The target is UPF0122 protein HMPREF1705_03957, from Synergistales.

Target sequence: MADKCEDFLKSRIEMSLLYDIYGGLLTDKQRKAFELHEMSDWSLSEVADAIEVSRQGVFELLQRARKRLVEIEEVVGFKRTLLALEEYKKNLEKLLDQHEKELSEEFKSKMSELLSQLRKIGDQDV

Starting minibinder sequence: SDSKLIEIAAGIIDEAAAEFYGEGLFDDEKLKEFKKKAARKLNGPDNDPKVVKKDFKKKLKKLEDLIENDADADEIRDAIDEAFEALLFLIIIN

Predicted starting complex, target first:
Amino acid sequence: MADKCEDFLKSRIEMSLLYDIYGGLLTDKQRKAFELHEMSDWSLSEVADAIEVSRQGVFELLQRARKRLVEIEEVVGFKRTLLALEEYKKNLEKLLDQHEKELSEEFKSKMSELLSQLRKIGDQDV
Amino acid sequence: SDSKLIEIAAGIIDEAAAEFYGEGLFDDEKLKEFKKKAARKLNGPDNDPKVVKKDFKKKLKKLEDLIENDADADEIRDAIDEAFEALLFLIIIN
Repeated sequence: MADKCEDFLKSRIEMSLLYDIYGGLLTDKQRKAFELHEMSDWSLSEVADAIEVSRQGVFELLQRARKRLVEIEEVVGFKRTLLALEEYKKNLEKLLDQHEKELSEEFKSKMSELLSQLRKIGDQDV
Repeated sequence: SDSKLIEIAAGIIDEAAAEFYGEGLFDDEKLKEFKKKAARKLNGPDNDPKVVKKDFKKKLKKLEDLIENDADADEIRDAIDEAFEALLFLIIIN
């Protein structure tokens, strides 16, 4: 039961990230339905009234929107890349926050190690 | 989340979406082309991967120098932001 709740919350968060990236590629009705229902927590009936479709029509719009967002990410991969990059950046910022009063030699050594991995990305060529 | 990197990526997609507005039939090749077009729009007319890579190396070197010279933490934080922005462009264009 706890695993089921955690999986549902994870799915909601992942879908919200996909929408933030790819929402511009949805139809106007798909986008509006997603924003009202998934982002603003409107009921299917409330969304149906707002966009002038049936409650079942809203359900289908949301299904198509979610499927489309997943399909785009499977090809483009921006979410996967952004999450990896953001985690790395947060590690650097956390290290800086822990030492911001004094940039110790321990801090410089740890930061140099992390930055060396980024330098390898910049040095990669065929 | 409130990441600036996600905001930047979303802006790239929004700017490119006008060329694909109303197109519901994206295959894998068209979506890869869309990714390349989105990256090029953010980089402007100069979309040479070598220029983008050089910019990232420059930003990373600046960050390393600021740390080595005991720069203010806010200066280092800004340099982290700039290096990661440049890294995002490098990853997108490749």

All structures and binding effects here are computed predictions, untested by experiment.

## F34->A/L88->K

Problem: Binder F34 rests on target L25, and binder L88 on target L82 and L85. Is F34->A/L88->K predicted to bind more strongly than the starting design?

Solution: Yes, and it becomes the parent, the design that further swaps build on. A34 has no steady target contact, while K88 keeps both leucines and adds a salt bridge to target E86. Lysine's greasy stem and charged tip plausibly suit this spot, though either swap could be responsible.

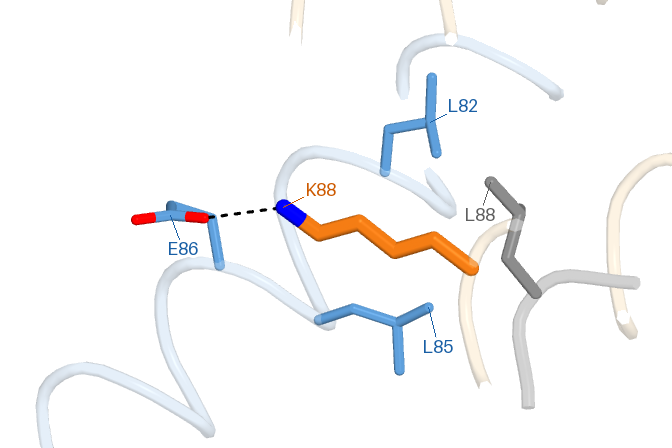
L88->K beside target L82, L85 and E86, with the old side chain gray, the new one orange and target residues blue. These views use one predicted model apiece and draw its polar contacts as dashes; the description keeps to bonds found in a majority of the models.

## A17->V/L31->M/N94->I

Problem: Binder A17 and L31 graze target L25 and V76, respectively, and binder N94 meets target V126. Any predicted binding benefit from A17->V/L31->M/N94->I?

Solution: None. It's a liability, so the parent stays. I94 still meets V126, but V17 and M31 find no lasting partner. The added bulk seems to buy no packing.

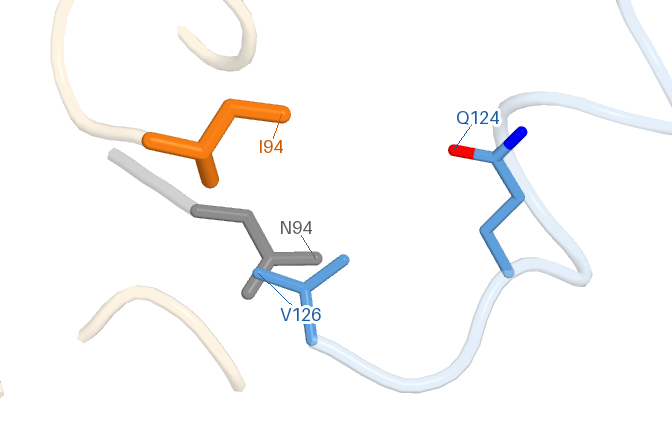
N94->I near target Q124 and V126.

## K35->V/I67->V/A73->K

Problem: Binder K35, I67 and A73 touch target F78, M111 and E100, respectively. Does K35->V/I67->V/A73->K strengthen modeled binding?

Solution: Yes, and this mutant is the new parent. Both valines keep the old partners, with V35 adding target V76 and V67 adding target K108. K73 lies against target L96 and H99 and hydrogen-bonds to their backbone. Both the packing and the polar bonds may contribute.

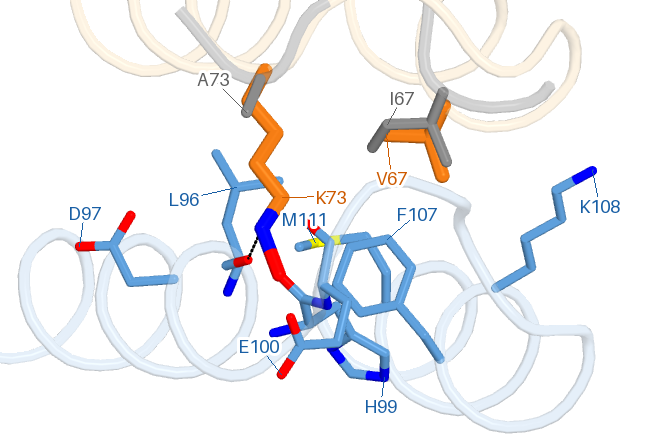
I67->V/A73->K with target L96, H99, K108 and M111.

## L60->F/L63->R/I92->P

Problem: In binder helix 3, L60 touches target L115 and R119, and L63 shares L115. Binder I92 meets target F78 and L82. Is L60->F/L63->R/I92->P a stronger predicted binder than the parent?

Solution: No, far weaker, and no reliable complex emerges. Crowding, a charge beside leucine or a proline in helix 4 could each be to blame.

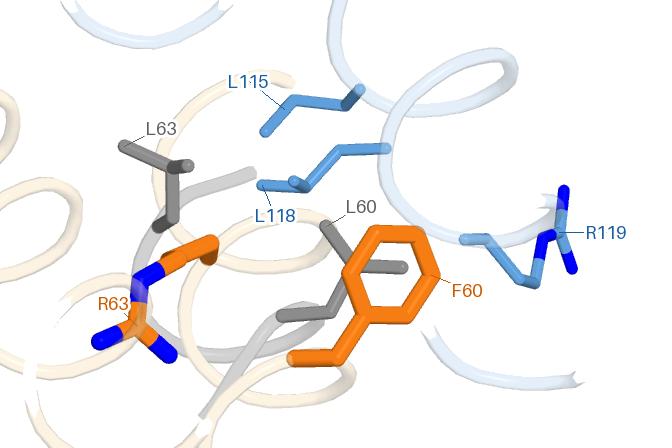
L60->F/L63->R with target L115, L118 and R119.

## I76->M

Problem: I76, in binder helix 4, leans on target L96. Any predicted benefit from I76->M?

Solution: No benefit, no harm, and the parent stays. M76 also reaches target F107, but binder V67 and D70 lose their hold on target K108, perhaps canceling the gain.

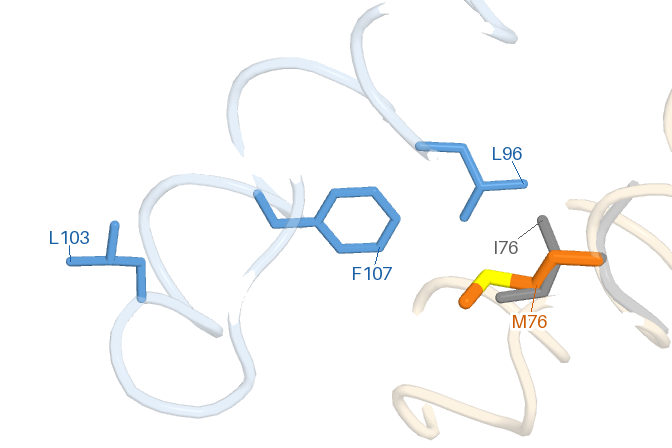
I76->M among target L96, L103 and F107.

## E64->I/K73->M/L90->I

Problem: Binder E64 touches target L115 and forms a salt bridge with R119. Binder K73 bonds to the target backbone, and binder L90 brushes target G122. Does E64->I/K73->M/L90->I strengthen predicted binding?

Solution: No, it gets far weaker. I64 keeps only L115, M73 shifts to target E100, K101 and L103, and I90 remains marginal. Giving up the salt bridge and hydrogen bonds together is a likely cost.

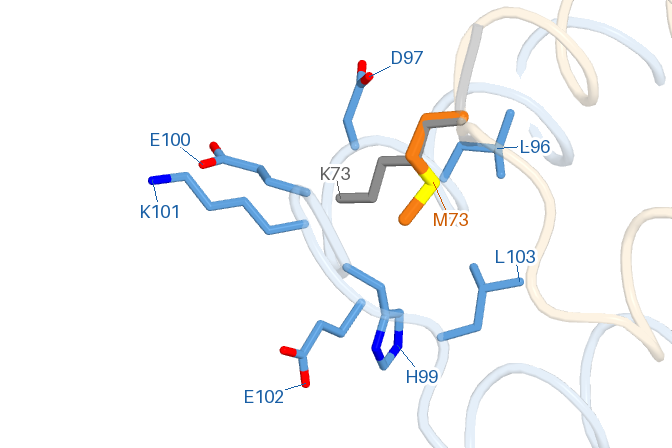
K73->M with target L96, H99, E100, K101 and L103.

## A17->I/K73->Y/I92->W

Problem: Binder A17 touches target L25, binder K73 holds target L96 and H99, and binder I92 meets target F78 and L82. Is A17->I/K73->Y/I92->W expected to outbind the parent?

Solution: No, it is predicted to be weaker. I17 adds target G24, Y73 trades the backbone bonds for one to target D97, and W92 exchanges target L82 for T81. Contacts with target R68 and I72 vanish, so the bulk may unsettle neighboring packing.

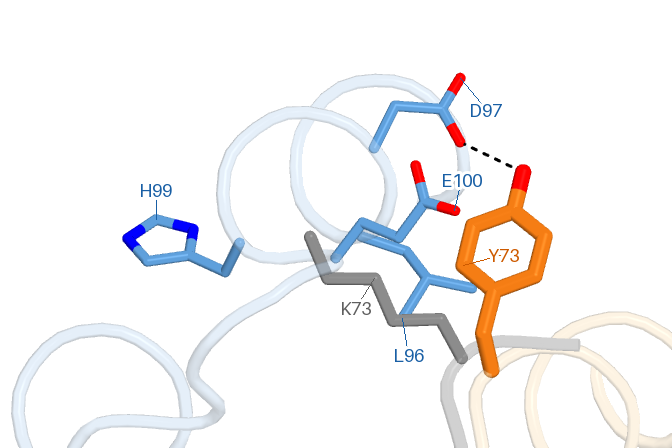
K73->Y beside target L96, D97, H99 and E100.

## D70->W/K73->V/K88->Y

Problem: Binder D70 and K88 form salt bridges with target K108 and E86, respectively, while binder K73 bonds to the target backbone. Any computed benefit from D70->W/K73->V/K88->Y?

Solution: Neither benefit nor harm, so the parent stays. Those polar links disappear, but packing may compensate: W70 covers target L103, S104 and K108, V73 meets target L96 and E100, and Y88 lies on target T81, L82 and L85.

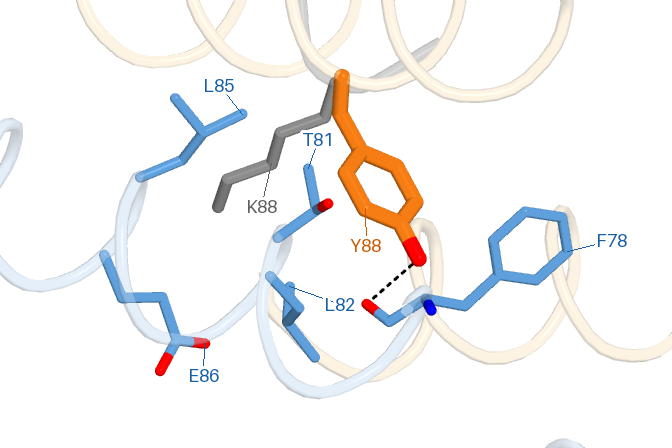
K88->Y with target F78, T81, L82, L85 and E86.

## I13->V/K57->Y

Problem: I13, in binder helix 1, nestles among target I21, Y22, L25 and F78. Binder K57 pairs with target D123. Does I13->V/K57->Y strengthen modeled binding?

Solution: No, it stays about the same, and neither swap is kept. V13 retains all four partners, and Y57 replaces the salt bridge with a hydrogen bond. Both seem adequate substitutes.

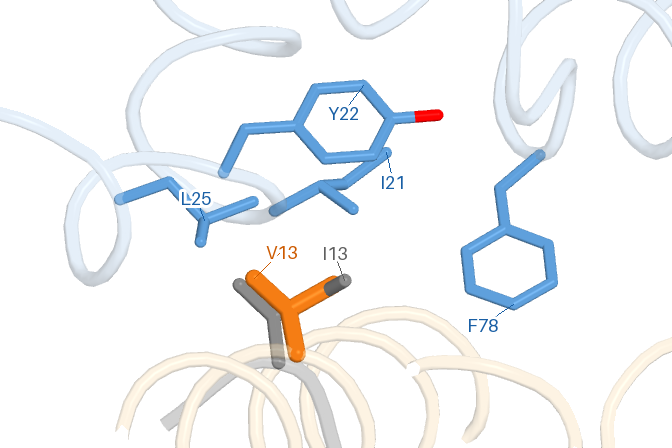
I13->V among target I21, Y22, L25 and F78.

## L87->F

Problem: L87, in binder helix 4, sits against target L85, L118 and I121. Is L87->F a stronger predicted binder than the parent?

Solution: No, weaker. F87 has the same partners, so contacts alone don't explain it. A rigid ring may fit this space less well.

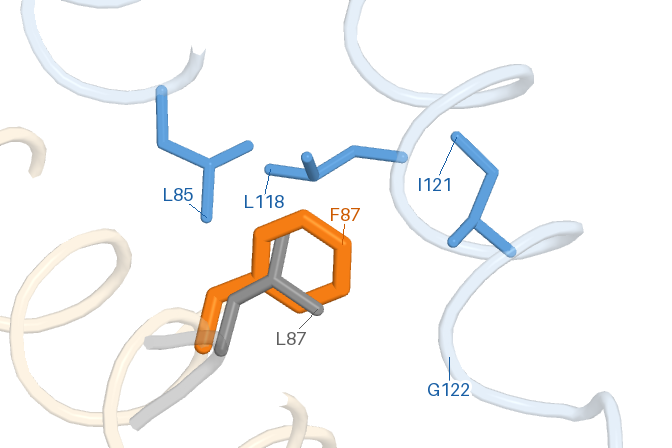
L87->F against target L85, L118 and I121.

## R77->P

Problem: Binder R77 lies on target L96 and forms a salt bridge with target D97. Any predicted benefit from R77->P?

Solution: None, but no harm, and the parent stays. P77 keeps L96 and loses the bridge, which suggests that charge pair is dispensable. Proline may be tolerated because it sits early in helix 4.

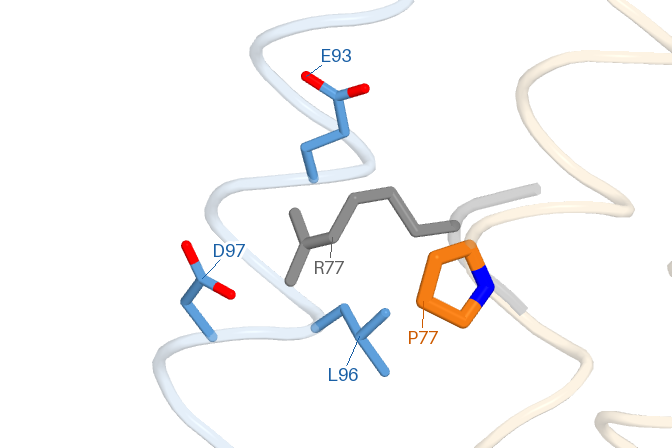
R77->P near target E93, L96 and D97.

## F26->Y

Problem: F26, in a binder loop, touches target L25 and R68. Does F26->Y strengthen computed binding?

Solution: No, it is about level, and the swap is dropped. Y26 keeps L25 but loses R68, and its hydroxyl gains no bond to the target.

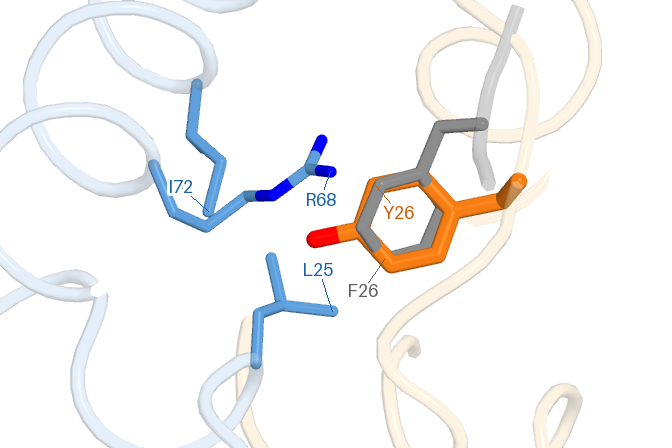
F26->Y beside target L25, R68 and I72.

## K88->F

Problem: Binder K88 lies across target L82 and L85 and pairs with target E86. Is K88->F predicted to bind more strongly than the parent?

Solution: Yes, and it becomes the parent. F88 gives up the salt bridge and spans target F78, T81, L82 and L85. Covering this largely hydrophobic patch appears to be worth more than the charge pair. Tyrosine packed similarly, but its hydroxyl or companion swaps may have offset any gain.

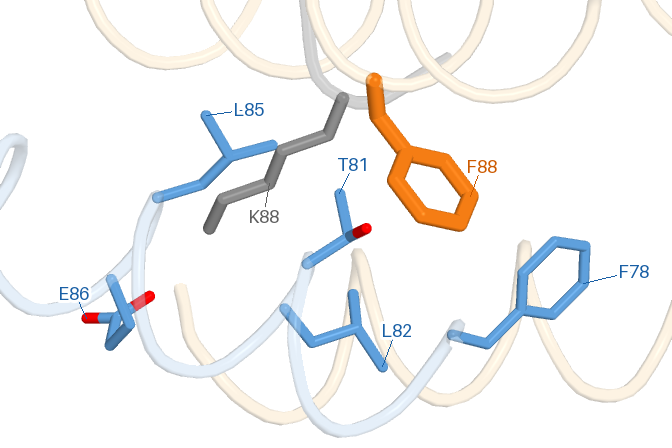
K88->F with target F78, T81, L82, L85 and E86.

## I6->L/L42->V/I92->T

Problem: Binder I6 touches target L17, binder L42 has no steady target partner, and binder I92 meets target F78. Any predicted benefit from I6->L/L42->V/I92->T?

Solution: No benefit, no harm, so the parent stays. L6 adds target D20 and I21, V42 remains uninvolved, and T92 keeps F78. Gains and losses elsewhere may even things out.

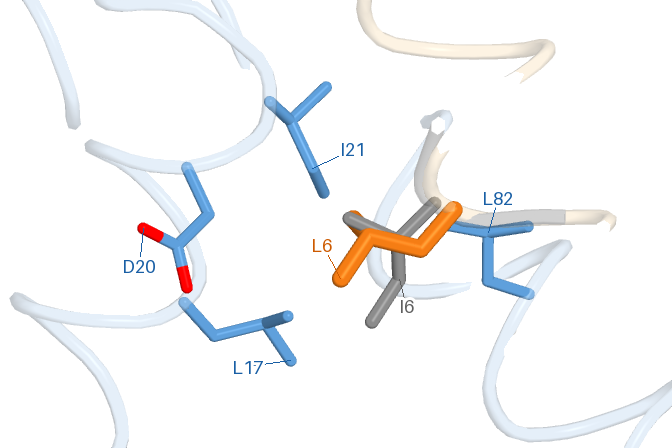
I6->L near target L17, D20, I21 and L82.

## I13->R

Problem: Binder I13 occupies the cluster of target I21, Y22, L25 and F78. Does I13->R strengthen modeled binding?

Solution: No, it gets far weaker. R13 still touches Y22 and L25 and hydrogen-bonds to the I21 backbone, but loses F78. This greasy site accepted valine, so the trouble is probably burying a long, charged side chain.

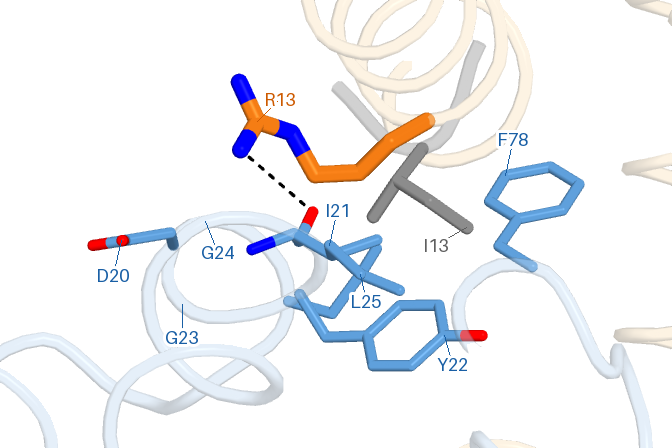
I13->R among target I21, Y22, L25 and F78.

## R77->A/N94->T

Problem: Binder R77 engages target L96 and D97, and the binder's terminal N94 touches target V126. Is R77->A/N94->T a stronger predicted binder than the parent?

Solution: No, far weaker, with no trustworthy bound structure to explain why. Proline at 77 was tolerated, so losing the salt bridge is unlikely to be the whole story.

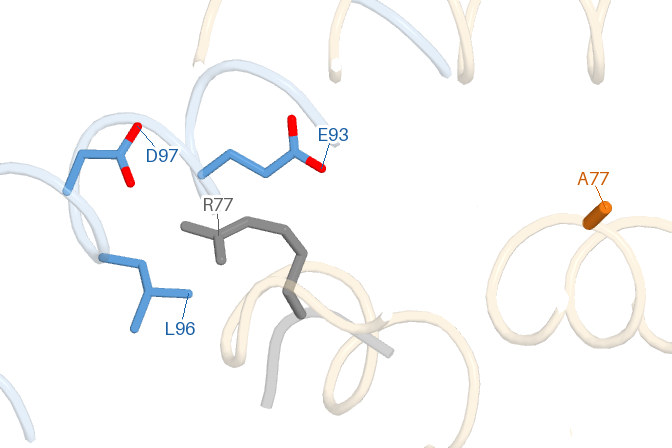
R77->A laid onto the earlier design's pose, near target E93, L96 and D97.

## K53->I/I80->Y

Problem: Binder K53 bonds to the backbone of target G122 and touches target D123 and V126. Binder I80 sits against target K89 and L92. Any predicted benefit from K53->I/I80->Y?

Solution: None. It's a large liability, and the binder cannot be placed with confidence. Isoleucine's side chain cannot hydrogen-bond and tyrosine may crowd helix 4, but neither swap is tested alone.

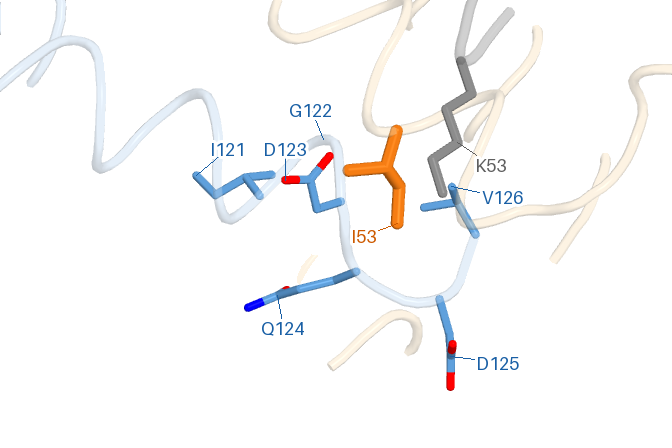
K53->I laid onto the earlier design's pose, near target G122, D123 and V126.

## What this target wants

The best design carries F34->A/K35->V/I67->V/A73->K/L88->F and is predicted to bind far better than the start.

Final sequence: SDSKLIEIAAGIIDEAAAEFYGEGLFDDEKLKEAVKKAARKLNGPDNDPKVVKKDFKKKLKKLEDLVENDADKDEIRDAIDEAFEALFFLIIIN

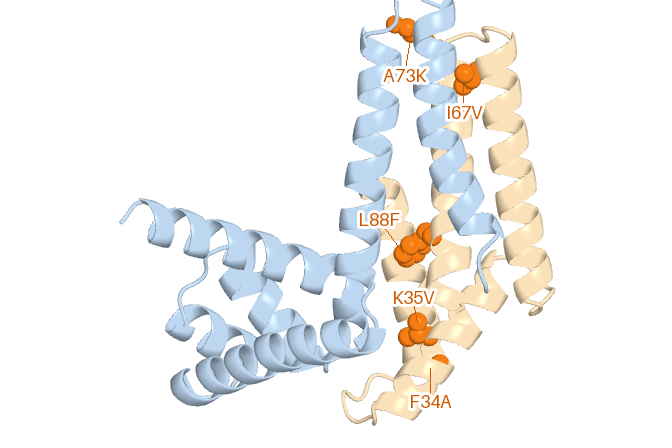
The final complex, with the target pale blue, the binder pale orange and side chains that differ from the start as orange spheres.

The predictions favor well-fitted hydrophobic side chains against the target's helices. The clearest cases are phenylalanine at binder 88, over target F78, T81, L82 and L85; isoleucine or valine at binder 13, among target I21, Y22, L25 and F78; and leucine at binder 87. Binder L60, L63, I80 and F84 extend this surface, though none was varied alone, and valines at 35 and 67 arrived as part of a joint gain.

Among the binder's polar contacts, the predictions support keeping K53 near target G122 and E64 opposite target R119, on the evidence of combined swaps only. K73 suits its site but seems replaceable, as do the salt bridges from binder 57, 77 and 88.

They disfavor arginine at binder 13 and phenylalanine at 87. More tentatively, they warn against rings at 60 or 80, charge at 63, proline at 92, enlarging A17 and replacing N94.